# A minibinder for an OmpR/PhoB-type domain

The target is an OmpR/PhoB-type domain-containing protein from Chloroflexota.

Target sequence: MAHLSINVLGGLSVSKRDEIISSFESDKVRALLAYLVVEVGRTHRRGTLAGLLWPDCSEQTAHHNLSQVLFNLRKVLGDHSANPPYLQITRDAIQFNRGSDYSLDLEQFNTNYSAFEKSQVQ

Starting binder sequence: MVTKTEEITEKDGVITIRKYIEYKPNGSKEKFILLSLTLEYKPNMDNSDKVIFNARLRFFERKMKIFEKLQ

Computed backbone of the complex, before any changes:
Amino acid sequence: MAHLSINVLGGLSVSKRDEIISSFESDKVRALLAYLVVEVGRTHRRGTLAGLLWPDCSEQTAHHNLSQVLFNLRKVLGDHSANPPYLQITRDAIQFNRGSDYSLDLEQFNTNYSAFEKSQVQ
Amino acid sequence: MVTKTEEITEKDGVITIRKYIEYKPNGSKEKFILLSLTLEYKPNMDNSDKVIFNARLRFFERKMKIFEKLQ
């Protein structure tokens, strides 16, 4: 079974080893997670994320806040002990790791897509 | 035929928007749900809520474009 289960189509919900993560440290932590998994496999520039989440703050303040939110997100996910990690983090960029042990309801549309594609060919 | 449909309901000031991408093969009574999404719109949504709402909506619209190109 997947260690991290993420559902976003019916509303944001997250569970780890079948235990629901019912509280995040802030709404910003929730928003960052949602944004990263909606665009799973895409690399997001830190400046873009910082500006998105804190549009009314200075660039310095927004980057500081992003670092704090990212730290808290990693803590909530247990990212430090995950192998491979759930988040791929570089100096400039962050992305959700498609190679990590997770399931995501957004990716299940592939089954319906395959059925649709077959009906178009036949 | 691929179509985009939605259902909008309101309860206690919260607007719930259920969006669907549906496929109905020619000559069939059956419809297939290729993708469904539930969005909630609340009065005074903060920035975090707006980020989540818009990201999920953008995902849905991107998938609709993919299905349109396949028709």

All structures and binding effects here are model predictions, and experiments might show otherwise.

## The strands and the helix

The first variant makes the binder edits Leu34Tyr, in the third strand, and Leu70Gln, late in the helix. Both leucines rest on target Phe116. Predicted binding is reduced, and the starting design stays. The variant has no reliable pose, so contacts cannot explain the loss.

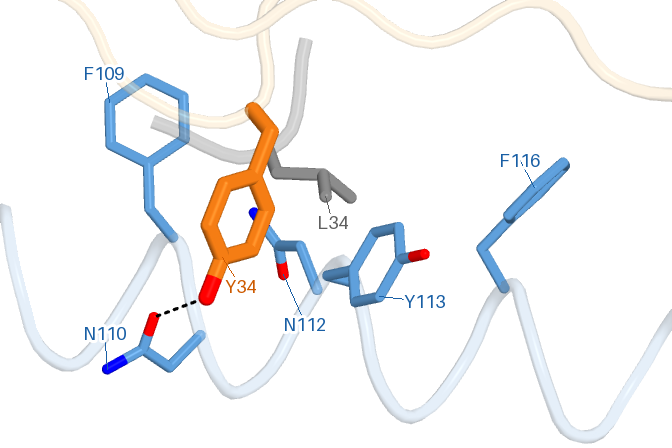
Leu34Tyr is shown near target Asn112 and Phe116, with the old side chain gray, the new one orange and target residues blue. Only one of the repeated predictions is pictured each time, with dashes for its possible hydrogen bonds; a bond that most other predictions lack is treated as absent in the text.

Tyr23Val and Leu37Met alter two strands. Tyr23 touches target Phe116 and hydrogen-bonds to Ser119 and Gln120, while Leu37 meets target Leu9. The calculation favors the pair, which becomes the best design so far. Val23 keeps only the Phe116 contact, and Met37 stays on Leu9. Binder Pro25 and Phe32 now reach Phe116 as Val2 and Leu70 leave it, so repacking may outweigh the lost hydrogen bonds.

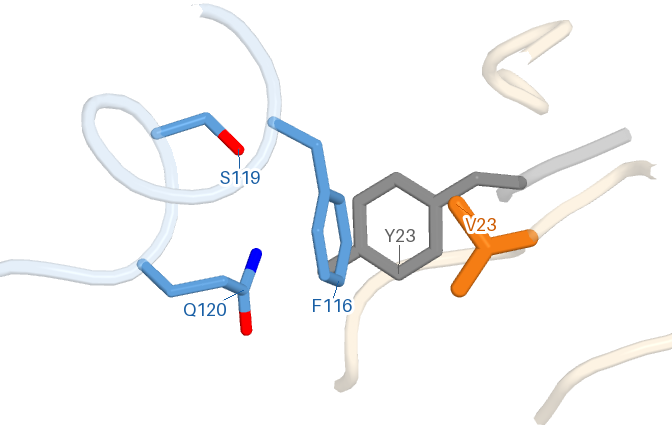
Tyr23Val is shown with target Phe116, Ser119 and Gln120.

Along the helix, Ser48Asp, Ile52Asp, Phe59Met and Phe67Tyr replace residues touching, respectively, target Asp27; Arg30, Ala31 and Ala34; Val38 and Leu106; and Tyr113. The variant is strongly disfavored by the calculation. No dependable pose emerges, although carboxylates beside Asp27 and against two alanines are plausible liabilities.

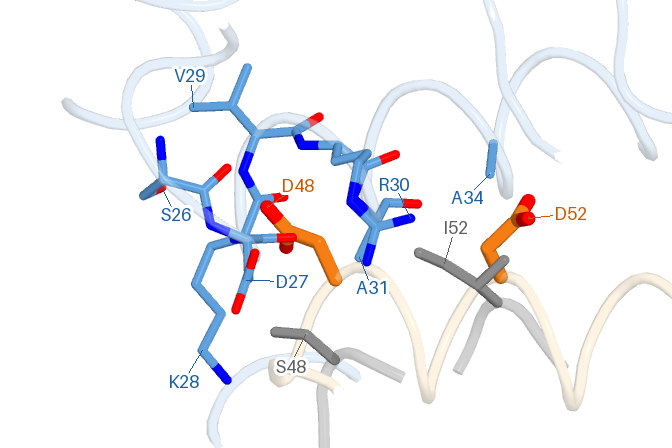
Ile52Asp and Ser48Asp are laid onto the earlier pose near target Asp27, Arg30, Ala31 and Ala34.

Asp46Ser changes a loop carboxylate near target Asp27, and Arg56Leu replaces a helix residue that hydrogen-bonds to the backbone of target Val8 and Leu9. The modelled interface improves, and both edits are kept. Ser46 only grazes Asp27, while Leu56 lies against target Val8 and Val38. Less charge repulsion and added nonpolar contact may both contribute.

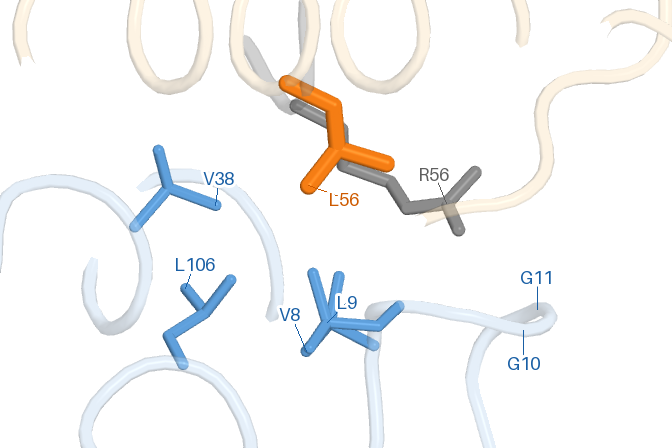
Arg56Leu is shown with target Val8, Leu9 and Val38.

Phe32Ile and Met37Phe change strand residues on target Phe116 and Leu9. With them come Ile52Val, facing target Ala31 and Ala34, and Leu56Tyr, facing target Val8 and Val38. Predicted binding is greatly reduced. All four keep those partners, and Tyr56 adds a hydrogen bond to the Val8 backbone. Binder Pro25, Leu35 and Ala55 each lose contact, however, suggesting that the new shapes disturb the wider fit.

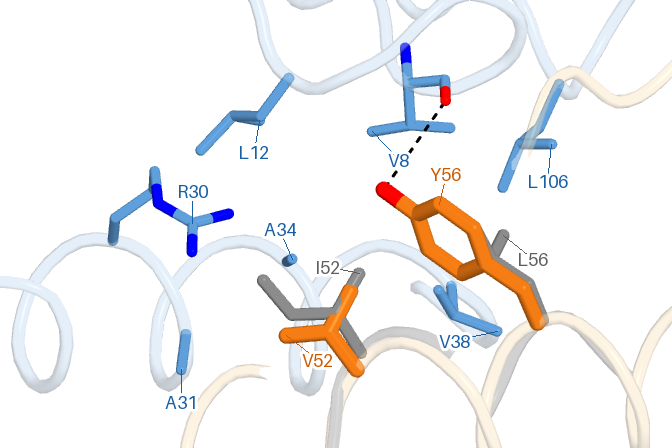
Leu56Tyr and Ile52Val are shown with target Val8, Ala31, Ala34 and Val38.

## The helix from end to end

Asn47His, Ser48Gly, Lys63Ala and Ile66Met span the helix. Asn47 touches target Pro55 and hydrogen-bonds to the backbone of Leu52 and Leu53. Ser48 meets target Asp27, Lys63 meets target Phe109, and Ile66 has no steady partner. The set is predicted to strengthen binding and is carried forward.

His47 keeps the Leu52 bond and lies against target Lys28, Leu53 and Pro55. Binder Ser46 and the Gly48 backbone hydrogen-bond to Asp27, Ala63 stays on Phe109, and Met66 reaches target Phe109 and Tyr113. Either end of the helix could supply the gain.

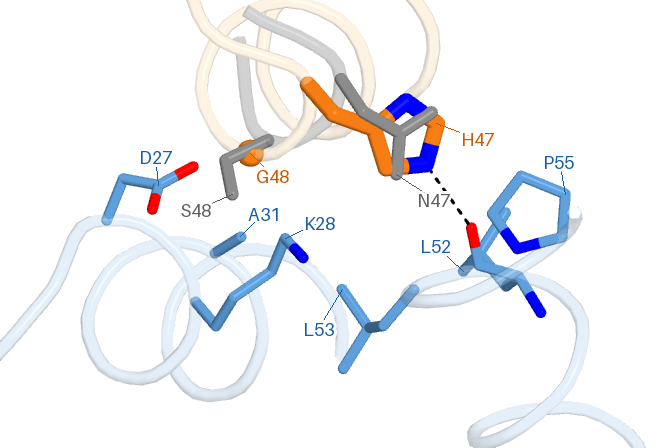
Asn47His and Ser48Gly are shown with target Asp27, Lys28, Leu52, Leu53 and Pro55.

Leu34Gln changes a strand residue whose backbone bonds to target Asn112, and Ile52Leu reshapes the side chain on target Ala31 and Ala34. The modelled interface deteriorates sharply. Gln34 keeps the bond, but binder Leu52 loses Ala31, and binder Asp49 comes close to the like charge of target Asp27. Isoleucine's branching may matter, though the glutamine could share the cost.

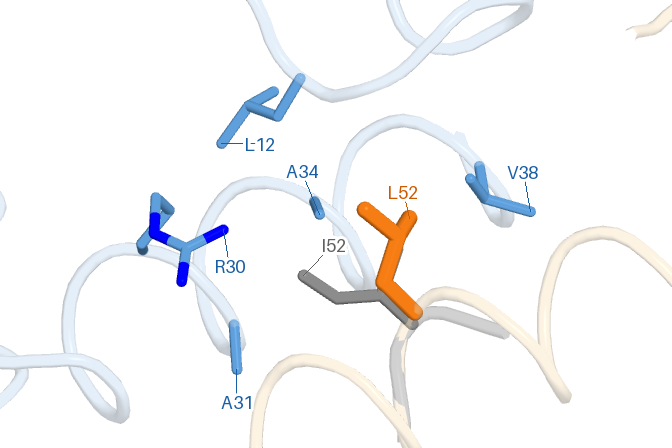
Ile52Leu is shown with target Arg30, Ala31 and Ala34.

In mid-helix, Ala55Leu enlarges a residue on target Tyr35, and Phe59Arg replaces a ring on target Val38, Leu106 and Phe109. Predicted binding is improved, making this the best design so far. Leu55 spans target Ala34, Tyr35 and Val38, perhaps filling space that alanine leaves empty. Arg59 keeps the ring's partners, probably through the hydrocarbon stretch of its side chain.

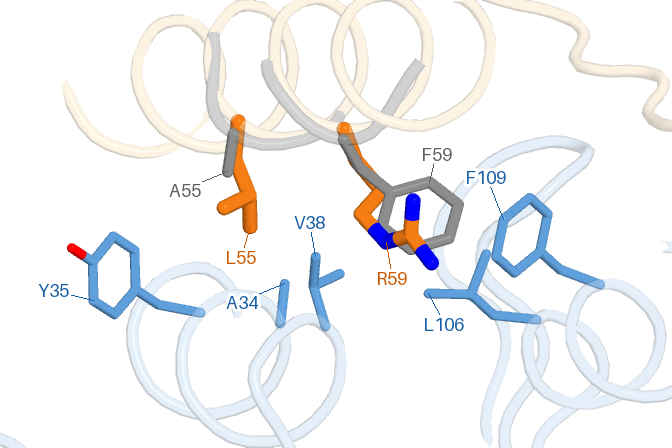
Phe59Arg and Ala55Leu are shown with target Ala34, Tyr35, Val38, Leu106 and Phe109.

Met37Lys alters the strand contact with target Leu9, and Leu55His alters the helix contact with target Ala34, Tyr35 and Val38. The calculation heavily disfavors the pair and finds no convincing pose. Burying charged or polar groups on these largely nonpolar surfaces is a likely penalty.

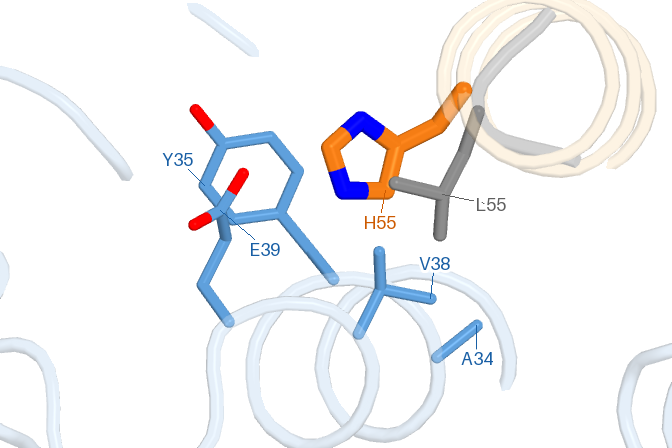
Leu55His is shown with target Ala34, Tyr35, Val38 and Glu39.

## The target's aromatic face and the Asp27 region

Val2Ile, Lys31Glu, Met66Leu and Phe67Val come together. Binder Val2 touches target Phe116, Met66 and Phe67 share target Phe109 and Tyr113, and loop residue Lys31 has no steady partner. Predicted binding is essentially unchanged, and the edits are not kept. Ile2 and Val67 miss Phe116 and Leu66 misses Phe109, but new contacts from binder Pro25 and Leu34 to those rings may compensate.

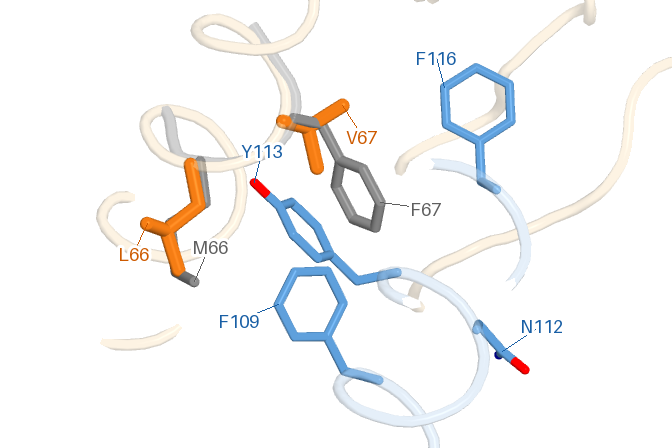
Phe67Val and Met66Leu are shown with target Phe109, Tyr113 and Phe116.

His47Met, Gly48Tyr and Asp49Gln rework the start of the helix, which hydrogen-bonds to target Leu52 and Asp27 and forms a salt bridge with Arg30. Phe67Ile also replaces a ring on target Phe109, Tyr113 and Phe116. Together they are predicted to weaken binding greatly. Tyr48 takes over target Lys28 and Leu53 from residue 47, and Ile67 misses Phe116. The hydrogen bonds and salt bridge vanish, a loss that the new packing apparently cannot repay.

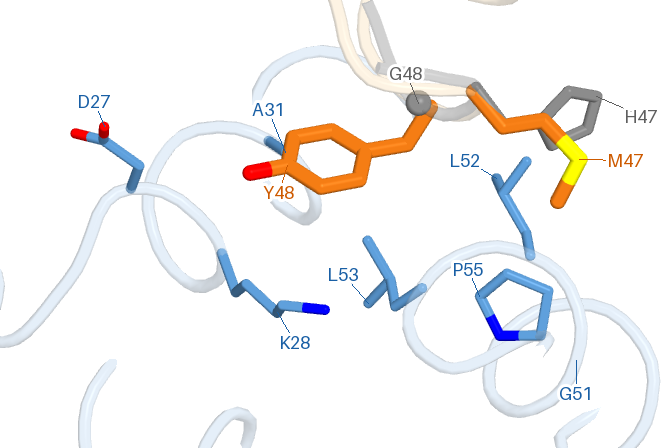
His47Met and Gly48Tyr are shown near target Asp27, Lys28, Leu53 and Pro55, with the old binder laid onto the new pose.

Ser46Gly removes a loop side chain at a hydrogen-bonding contact with target Asp27, and Met66Asn shortens the residue on target Phe109 and Tyr113. The modelled interface deteriorates. Gly46 hardly reaches Asp27, although the neighboring backbone forms new bonds to it, and binder Asp49 nears its charge. Asn66 leaves both rings, so repulsion and lost packing are each plausible causes.

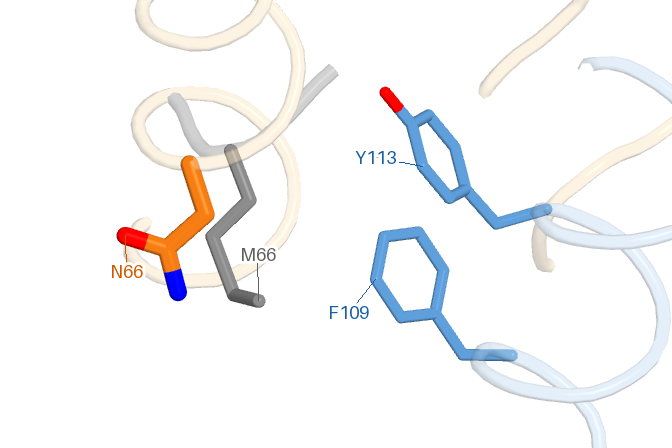
Met66Asn is shown with target Phe109 and Tyr113.

In the strands, Tyr20Asn changes a residue with no steady target contact, and Ile33Glu changes one that only brushes target Asn112. The calculation shows no real preference, so the best design so far stands. Neither new residue engages the target further, which suggests that both positions are peripheral.

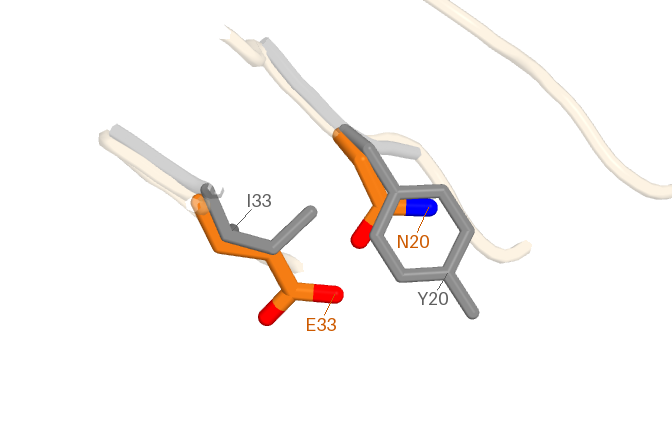
Ile33Glu and Tyr20Asn are shown, with no target residue close enough to be drawn.

## The helix opposite target Val38 and Phe109

Val2Leu, Leu55Trp, Arg62Tyr and Ala63Leu change, respectively, a contact with target Phe116; packing against Ala34, Tyr35 and Val38; a salt bridge to Glu39; and a contact with Phe109. Predicted binding falls steeply, and no reliable pose remains. Crowding at binder positions 55 and 63 is a possible cause, as is removal of the salt bridge.

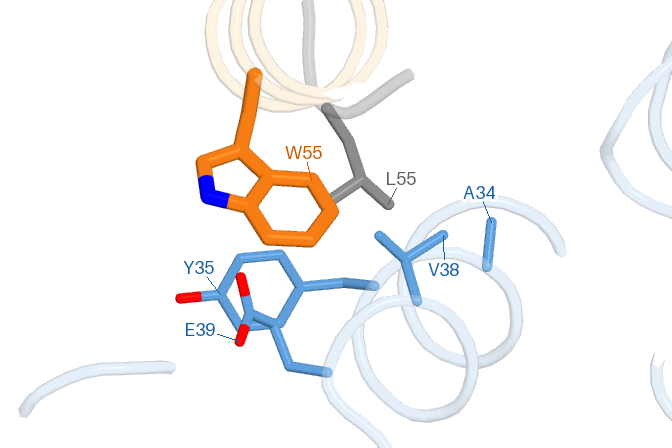
Leu55Trp is shown with target Ala34, Tyr35, Val38 and Glu39.

Leu56Arg and Ala63Leu replace helix residues on target Val8 and Phe109. This variant is strongly disfavored by the calculation and cannot be placed with confidence. The starting design accommodates Arg56, and both variants with Leu63 fare badly, which casts suspicion on the leucine without isolating it. Since the longer Lys63 also fits earlier, branching may matter more than length.

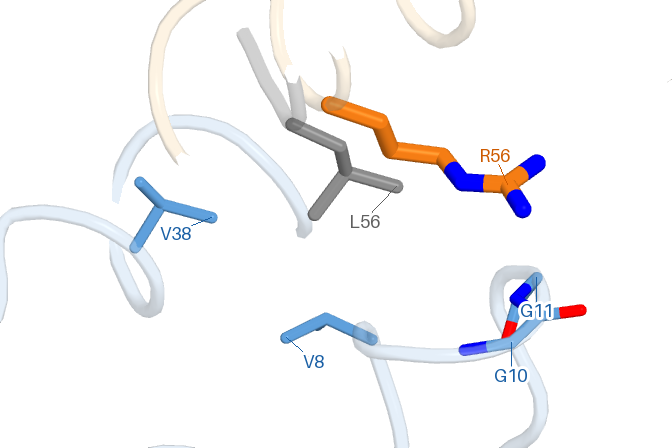
Leu56Arg is shown with target Val8, Gly10, Gly11 and Val38.

Arg58Val edits a helix residue that skims target Tyr35, while Met66Phe edits the contact with target Phe109 and Tyr113. Predicted binding is reduced. Neither new residue holds a steady contact, and binder Val2, Phe67 and Leu70 lose target Phe116. A rigid ring may be unable to follow methionine's flexible path to this surface.

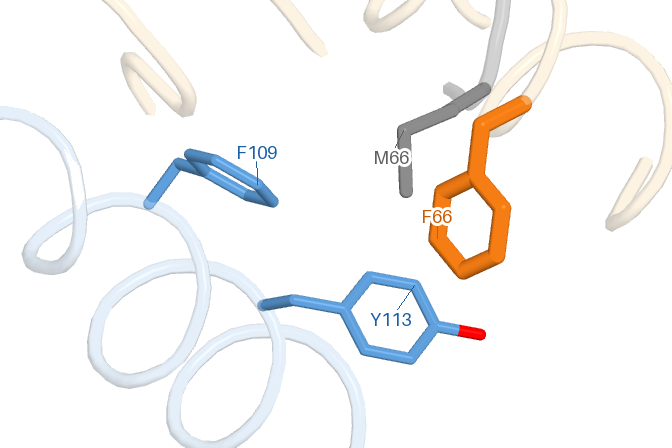
Met66Phe is shown with target Phe109 and Tyr113.

## The start of the helix and the Phe116 contacts

Ser46Lys, Val51Ile, Ile52Glu and Gln71Asn replace residues touching, in turn, target Asp27; Ala31 and Leu52; Arg30, Ala31 and Ala34; and Phe116. The modelled interface deteriorates severely. Lys46 lacks serine's hydrogen bond, Ile51 adds target Leu53, and Asn71 disengages. Glu52 abandons its patch for target Leu12, consistent with a carboxylate being poorly suited to the alanines, though the other edits may contribute.

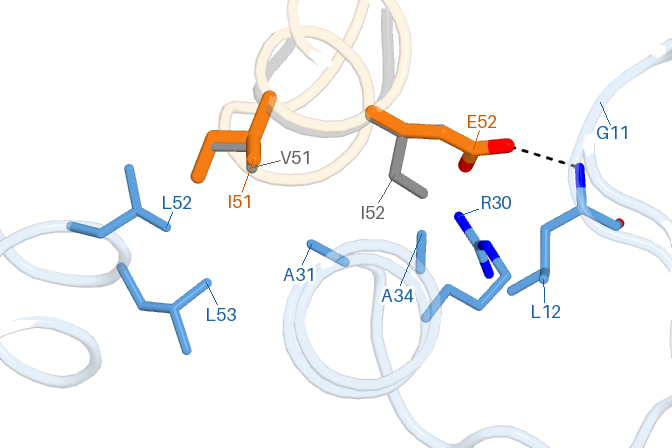
Ile52Glu and Val51Ile are shown with target Leu12, Ala31, Ala34, Leu52 and Leu53.

Val23Tyr restores the original strand residue at target Phe116, and His47Tyr exchanges the ring on target Lys28, Leu53 and Pro55. Predicted binding is about the same, and neither edit is adopted. Tyr23 touches Phe116 without regaining its earlier hydrogen bonds. Tyr47 reproduces histidine's contacts, including the bond to the target Leu52 backbone, so either ring seems acceptable.

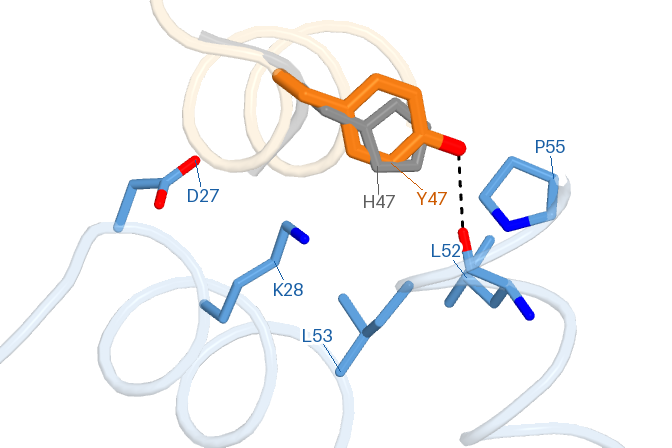
His47Tyr is shown with target Lys28, Leu52, Leu53 and Pro55.

## The whole interface

The best design overall carries Tyr23Val, Leu37Met, Asp46Ser, Asn47His, Ser48Gly, Ala55Leu, Arg56Leu, Phe59Arg, Lys63Ala and Ile66Met. Its predicted binding is far better than that of the starting design, and its interface is modelled with confidence.

Final binder sequence: MVTKTEEITEKDGVITIRKYIEVKPNGSKEKFILLSMTLEYKPNMSHGDKVIFNLLLRRFERAMKMFEKLQ

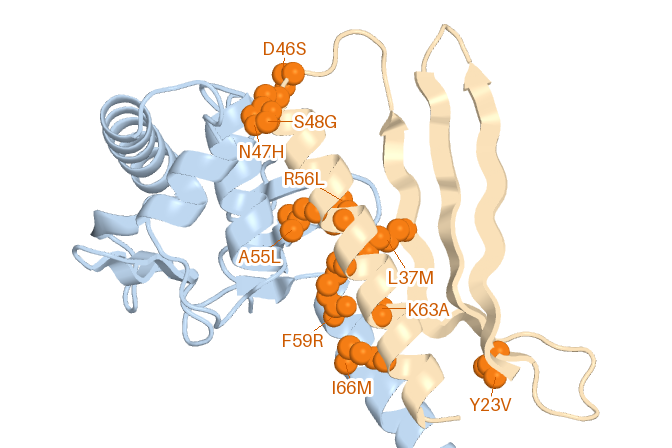
The final complex is shown with the target pale blue, the binder pale orange and side chains that differ from the start as orange spheres.

Because every variant combines edits, preferences at single positions are inferences. The predictions favor a helix with medium-sized aliphatic residues, Val51, Ile52, Leu55 and Leu56, against the target surface formed by Val8, Ala31, Ala34, Tyr35 and Val38. Alongside it, binder Thr38 pairs backbone to backbone with target Leu9, whose side chain suits nonpolar partners at binder positions 35 and 37.

Against target Phe109, Tyr113 and Phe116, the favored binder presents a long Arg59, a small Ala63, a flexible Met66 and nonpolar residues at 2, 23, 67 and 70. Near target Asp27, it uses the small, uncharged Ser46 and Gly48 for hydrogen bonds, with histidine or tyrosine between them. Binder Asp49 and Arg62 supply salt bridges to target Arg30 and Glu39.

The predictions argue against combinations that put acids beside target Asp27, replace binder Ile52, place large rings at binder positions 48, 55, 56 or 66, introduce leucine at 63, or bring polar groups to 37 and 55.